Designing a nanobody against a DUF2283 domain-containing protein

The target is a DUF2283 domain-containing protein, or possibly one domain of it: MKIKYHYDSEVDAIAIEIDIKKSDITIELTEHILVDMTNDGKLAGLEILDASEELSKLFNRAVSKEEMKQLLCEIKPESANGYLLQFESPQKKQKAASVLIPLYQSPLASV

The starting nanobody: EVQLVESGGGVVQPGGSLRLSCVASRITRYRPSMAWYRQTPGNQRDWLATIMRRRGTFYADSVKGRFTVSRDNAKNTVYLQMNSLRPEDTALYYCRDKFYEYWGQGTLVTVSS

Every structure and every effect on binding described here comes from prediction, with no laboratory measurement behind it. Residues are numbered sequentially along each chain, without an antibody numbering scheme.

The site lies mostly on the target's strands, where acidic D8, E17, D36 and E47 mix with nonpolar A13, A15, L34 and L49. The nanobody's CDR1 loop meets target E17, I20 and D24. CDR2 spans target V11, T26, L34, E47 and L49, CDR3 covers target K4, H6 and D8, and the framework reaches target E10 and V11. Each variant applies its substitutions to the best design so far and is compared with it.

What happens with R54Q in CDR2 and F99N in CDR3? The calculation disfavors the pair, so the starting design stays. Binder R54 lay against target T26 and L34, and F99 covered target K4, H6, A15 and E17. The variant cannot be placed reliably, so it is unclear whether the lost charge or the lost ring matters more.

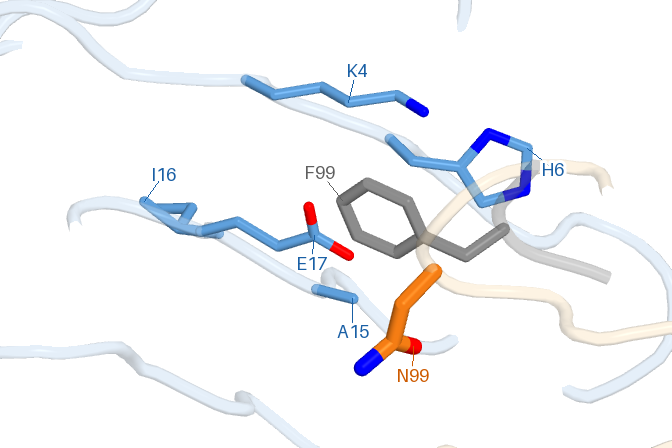
F99N beside target K4, H6, A15 and E17, with the old side chain gray, the new one orange and target residues blue. Only one of the repeated predictions is pictured each time, with dashes for its possible hydrogen bonds; the description keeps to bonds found in a majority of the models.

How does R55K in CDR2 fare? The calculation has no real preference, and the starting design remains. Lysine keeps arginine's salt bridge to target E28 and contact with L34, while adding a touch on L49 and a hydrogen bond to the E31 backbone. Either long, positive side chain seems to serve.

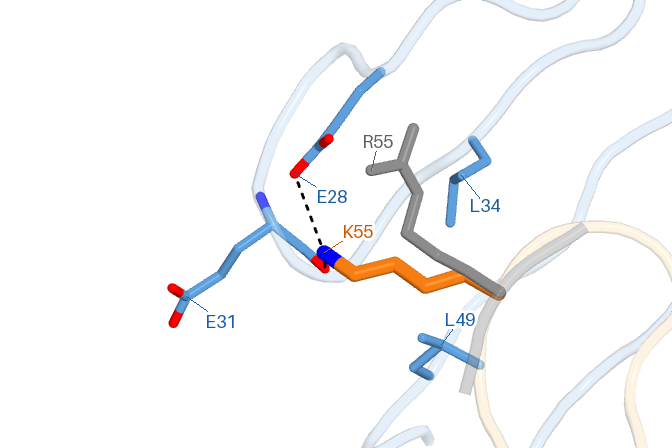
R55K with target E28, E31, L34 and L49.

What about R29S in CDR1 with G56R in CDR2? This variant is favored and becomes the best design so far. Position 29 gives up a salt bridge to target D24 and only grazes K21, but R56 reaches target L49, which glycine could not. Binder Y100 gains target K4, while R55 loses its bridge to E28. The new contacts may outweigh the lost charge pairs.

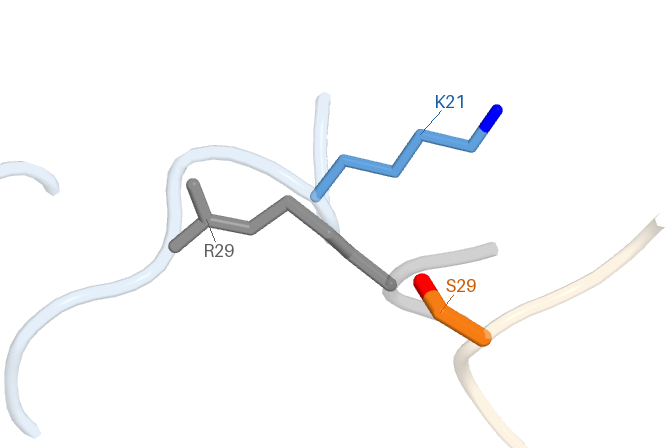
R29S near target K21, with the old binder laid onto the new pose.

How do P32Y in CDR1 and R54H in CDR2 compare? The calculation favors them, and both are kept. Proline had no lasting contact, whereas tyrosine rests against target A15, E17 and I20. Histidine still covers target T26 and L34, trading arginine's hydrogen bond to T26 and salt bridge to D36 for a hydrogen bond to E47. Either ring could account for the gain.

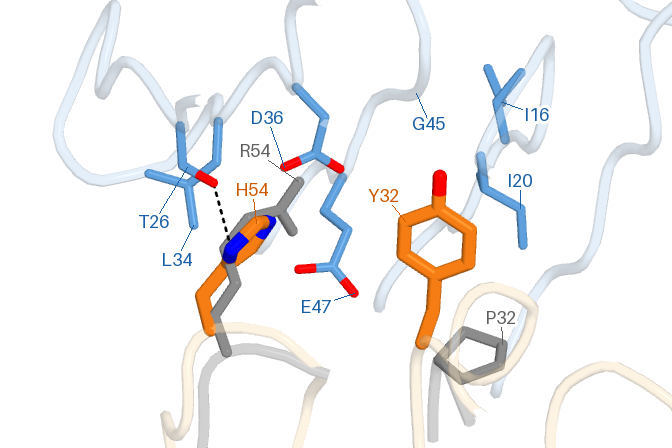
R54H and P32Y among target I20, T26, L34, D36 and E47.

What if Y32P is combined with R53P in CDR2? The result is disfavored and set aside. Position 32 loses its hold on target A15, E17 and I20, and position 53 shifts from target D36 to E47. Proline also restricts the backbone and offers no charge to these acids, which may add to the cost.

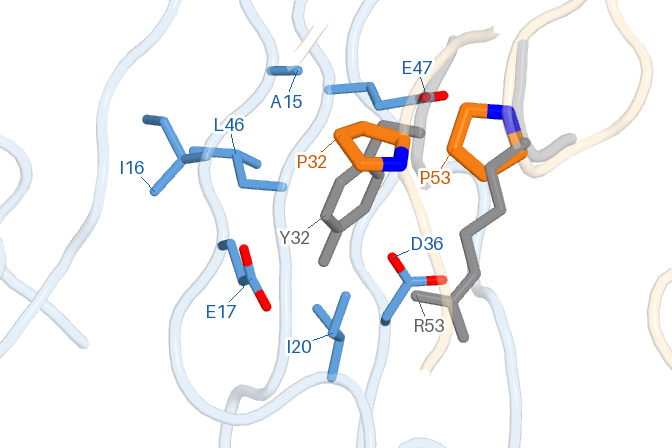
Y32P and R53P near target A15, E17, I20, D36 and E47.

How about S33A in CDR1 with R53Y? The calculation disfavors this pair, and neither is kept. Alanine loses serine's faint contact with target E47, and tyrosine leaves target D36 to just brush E47. Binder H54 switches its hydrogen bond from E47 to D36. Arginine plausibly suits this acidic patch better than a neutral ring.

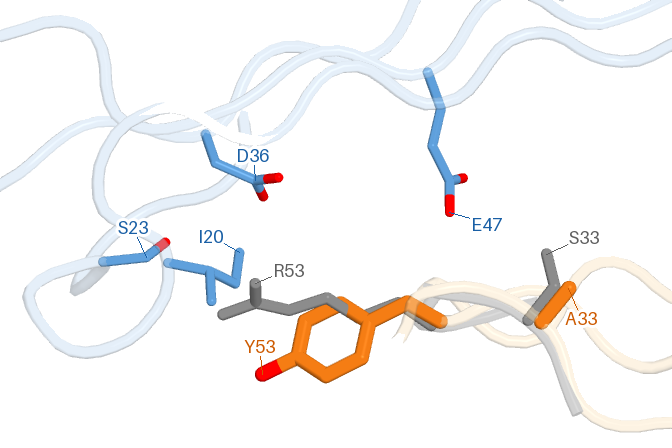
R53Y and S33A with target I20, S23, D36 and E47.

What does S33V do alone? It is strongly favored, giving a new best design so far. Serine skimmed target E47, and valine only skims H6, D8 and A15. Nearby, binder Y30 gains a backbone hydrogen bond to target E17 and contacts with S23 and A44, though some contacts elsewhere disappear. Valine's branched side chain may help shape CDR1, since its own contacts explain little.

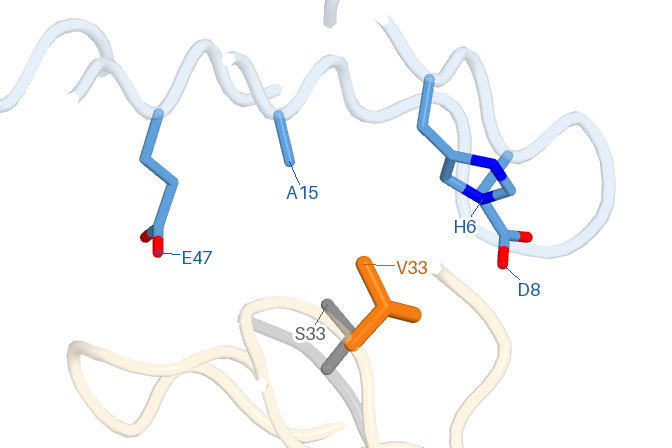
S33V near target H6, D8, A15 and E47.

What follows from F99E and Y100G in CDR3? The calculation strongly disfavors them, and they are dropped. Phenylalanine spanned target K4, H6, A15, I16 and E17. Glutamate keeps only H6 and brings its negative charge near E17, probably causing repulsion. Glycine forfeits tyrosine's hydrogen bond to target E17, and binder Y30 loses E17 too.

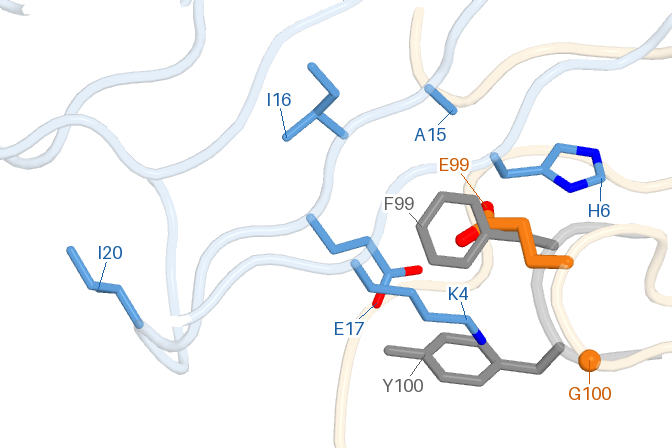
F99E and Y100G beside target K4, H6, A15 and E17.

Where do Y30N in CDR1 and F99L in CDR3 lead? The variant is favored and takes over as the best design so far. Asparagine gives up target S23 and A44 but keeps the backbone hydrogen bond to E17, adding hydrogen bonds to E17 and the I20 backbone. Leucine covers target K4, Y5 and H6 in place of phenylalanine's wider spread, and binder V33 and K98 settle against H6. The two substitutions cannot be credited separately.

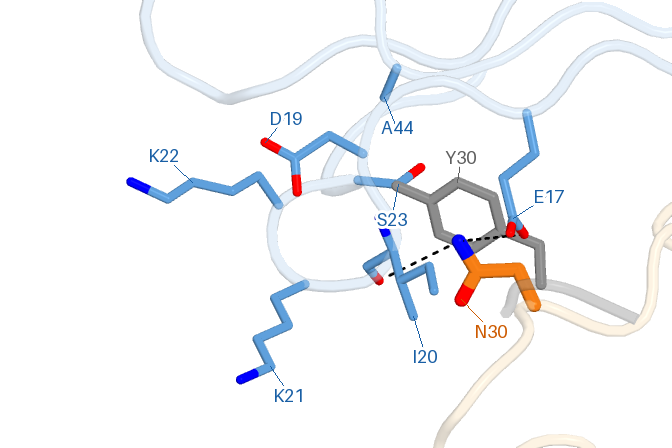
Y30N among target E17, I20, K21, S23 and A44.

What comes of S29L in CDR1 with T50S in CDR2? They are heavily disfavored and discarded. Binder S29 lightly touched target E17 and I20, and T50 lay against V11. No dependable arrangement emerges for the variant, so crowding by leucine and loss of threonine's methyl group are only possible explanations.

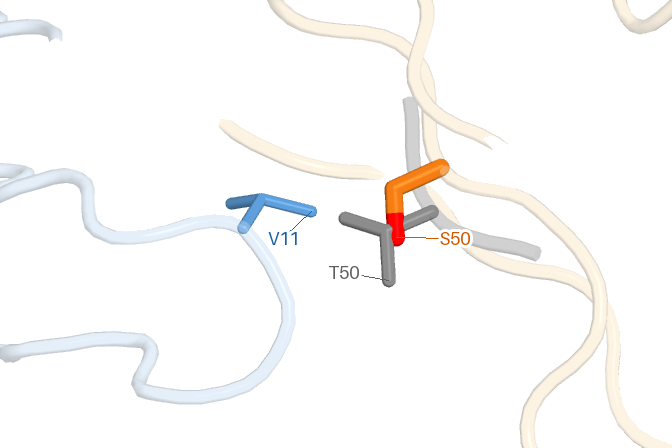
T50S next to target V11.

How do I27V in CDR1 and H54I fare? The calculation strongly disfavors them, leaving the best design so far unchanged. Valine loses a marginal contact with target I20. Isoleucine still meets target T26 and E47, but histidine's hydrogen bonds to D36 and E47 go, as does binder N30's hold on E17. A purely nonpolar side chain probably fits poorly between these acids.

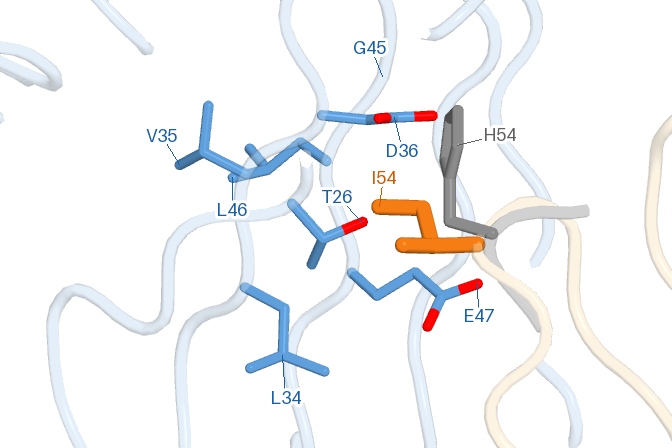
H54I with target T26, L34, D36 and E47, the old binder laid onto the new pose.

What about R56L with L99V? This pair is strongly disfavored and is not kept. Leucine at 56 touches target L49 just as arginine did, though without a positive charge. The shorter valine keeps target K4 and H6 but misses Y5, and binder K98 slips off H6. These modest contact changes do not fully explain so large a setback.

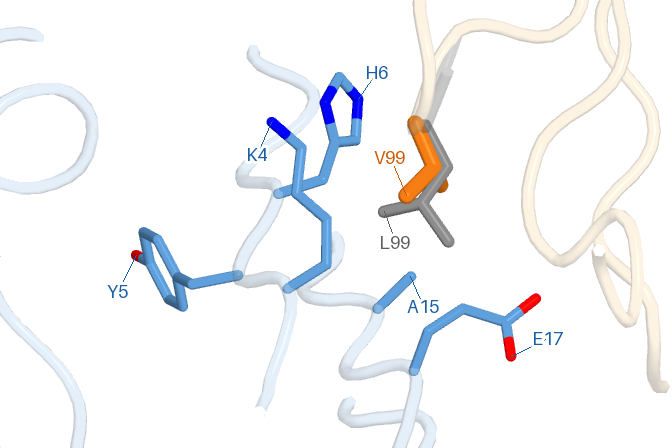
L99V beside target K4, Y5 and H6.

What happens with Y32H and M52H, in CDR1 and CDR2? The calculation rejects them by a wide margin, so both are dropped. Binder Y32 lay on target A15, E17 and G45 and hydrogen-bonded to D36, while M52 covered A13, E47 and L49. Polar histidines may suit these partly nonpolar surfaces poorly, but the variant's placement is too uncertain to tell.

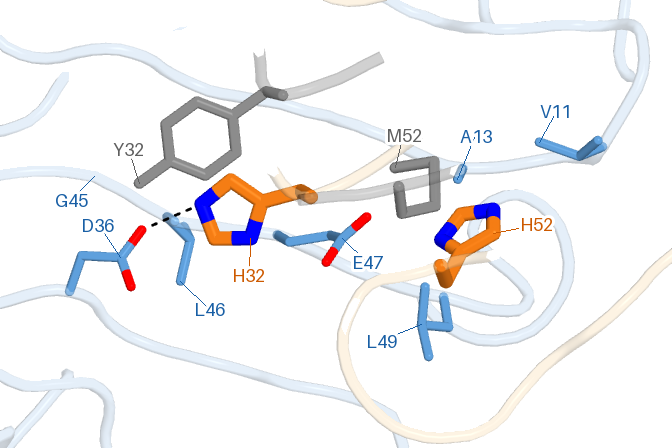
M52H and Y32H near target A13, D36, G45, E47 and L49.

How does Y32W do alongside L99V? It is strongly disfavored and left behind. Tryptophan holds none of tyrosine's contacts steadily, perhaps because it is too bulky and lacks the hydroxyl. Valine retains only target K4, and binder N30 and H54 lose hydrogen bonds to target E17 and E47.

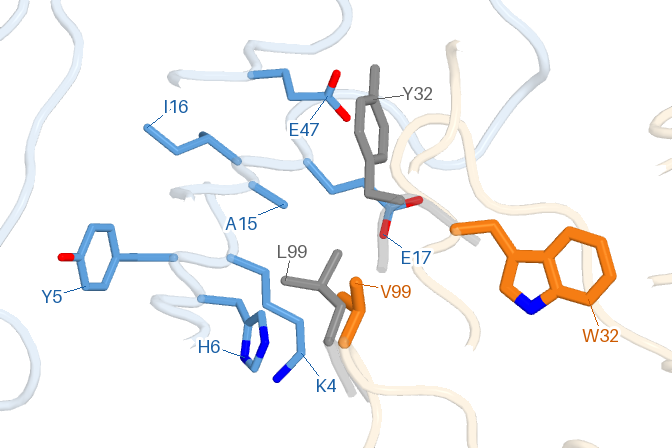
Y32W and L99V with target K4, Y5, H6, A15 and E17.

What if I27V is paired with Y100L? The calculation disfavors this variant, and it is not adopted. Valine again falls short of target I20. Leucine stays against target K4 but loses tyrosine's contact and hydrogen bond with E17, suggesting that position 100 benefits from a polar tip.

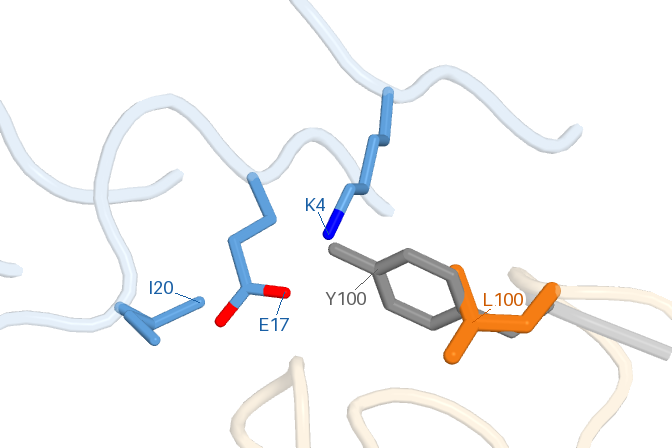
Y100L near target K4, E17 and I20.

What do H54R and R56K bring? They are strongly disfavored, and neither is carried forward. Arginine keeps target T26 and L34 and forms a salt bridge to E28, but abandons histidine's hydrogen bonds to D36 and E47. Lysine scarcely reaches target L49, and CDR1 and CDR3 lose contacts too. Positive charge alone seems insufficient here.

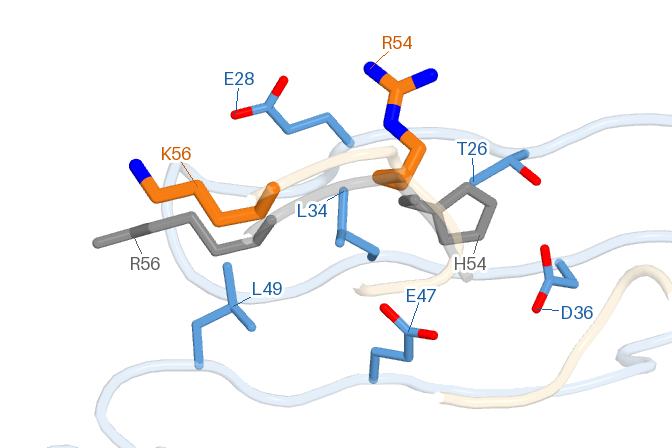
H54R and R56K among target T26, E28, D36, E47 and L49.

How does R31L in CDR1 fare alone? The calculation disfavors it, so arginine stays. Arginine only grazed target E17, and leucine makes no lasting contact. Binder N30 gains a hydrogen bond to the target K21 backbone, but R53 loses its salt bridge to D36. R31 may help indirectly, through loop shape or attraction to the acidic surface.

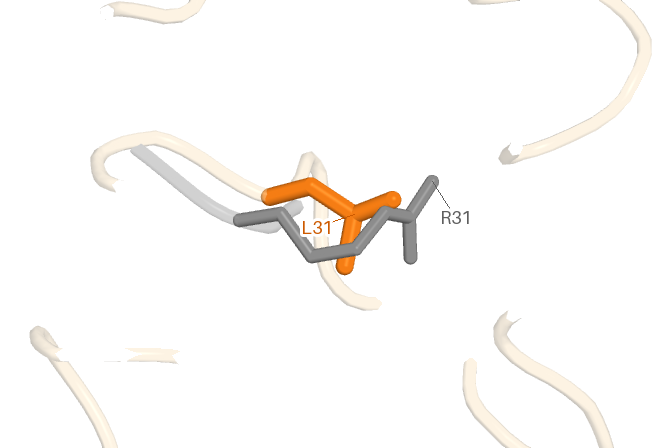
R31L, with no target residue close enough to be drawn.

What about R56M with L99G? The pair is heavily disfavored and set aside. Binder R56 rested on target L49, and L99 on K4, Y5 and H6. The variant has no trustworthy pose, though glycine would be expected to leave that patch bare and loosen CDR3.

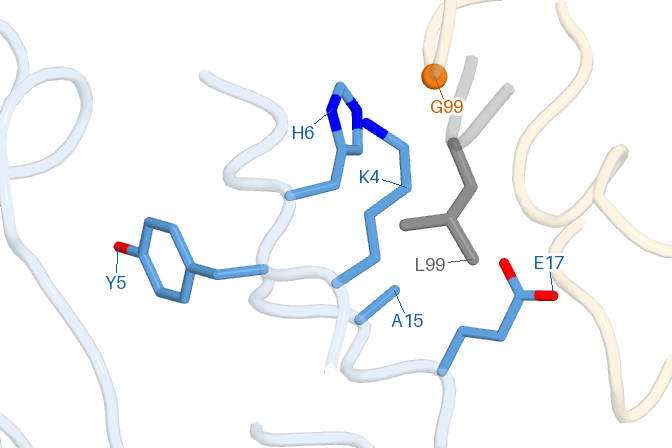
L99G beside target K4, Y5 and H6.

How do Y32D and L99Y compare? The calculation strongly disfavors them, and they are not kept. Aspartate would put negative charge where tyrosine met target E17 and D36, and tyrosine at 99 adds bulk where leucine met target K4, Y5 and H6. The complex is not reliably predicted, so neither explanation is established.

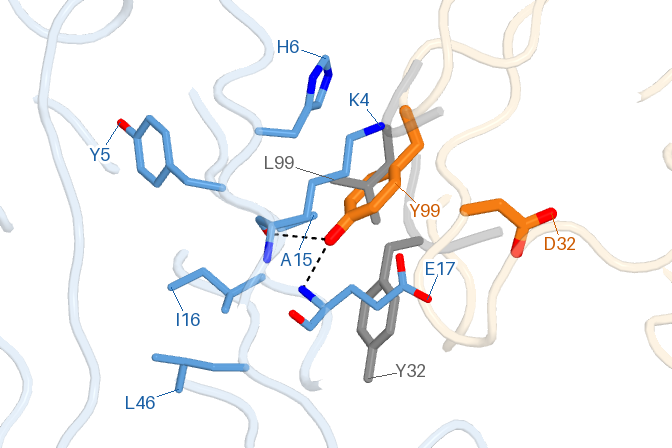
L99Y and Y32D near target K4, Y5, H6, A15 and E17.

The best design overall carries R29S, Y30N, P32Y, S33V, R54H, G56R and F99L. It is strongly favored over the start, with a confidently predicted interface: EVQLVESGGGVVQPGGSLRLSCVASRITSNRYVMAWYRQTPGNQRDWLATIMRHRRTFYADSVKGRFTVSRDNAKNTVYLQMNSLRPEDTALYYCRDKLYEYWGQGTLVTVSS

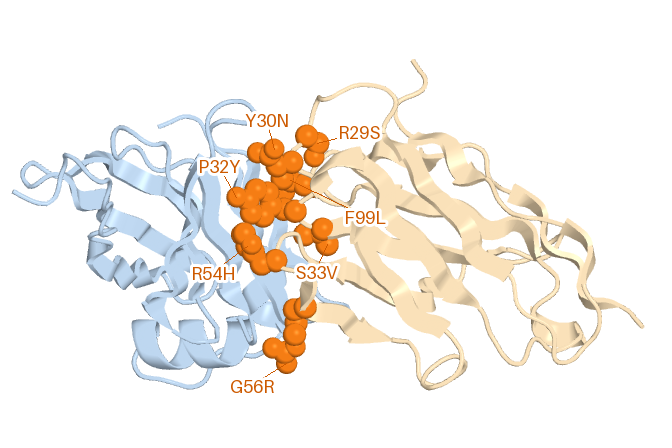
The final complex, with the target pale blue, the binder pale orange and side chains that differ from the start as orange spheres.

For this target, the predictions favor polar partners for its acids: binder N30 and Y100 at target E17, Y32 and R53 at D36, and H54 between D36 and E47. They favor valine at 33, the clearest single gain, and arginine at 31. Nonpolar contact comes from binder L99 on target K4, Y5 and H6, M52 on A13 and L49, and the long R56 side chain on L49. Binder W47, T50 and F58 surround target V11, while Y37 meets E10 and K98 pairs with D8 and E10.

The predictions argue against acidic side chains near target E17, replacing the tyrosines at 32 and 100 or the histidine at 54, and shrinking position 99 below leucine. Most of this evidence comes from paired substitutions, so the preference at any one position remains an inference.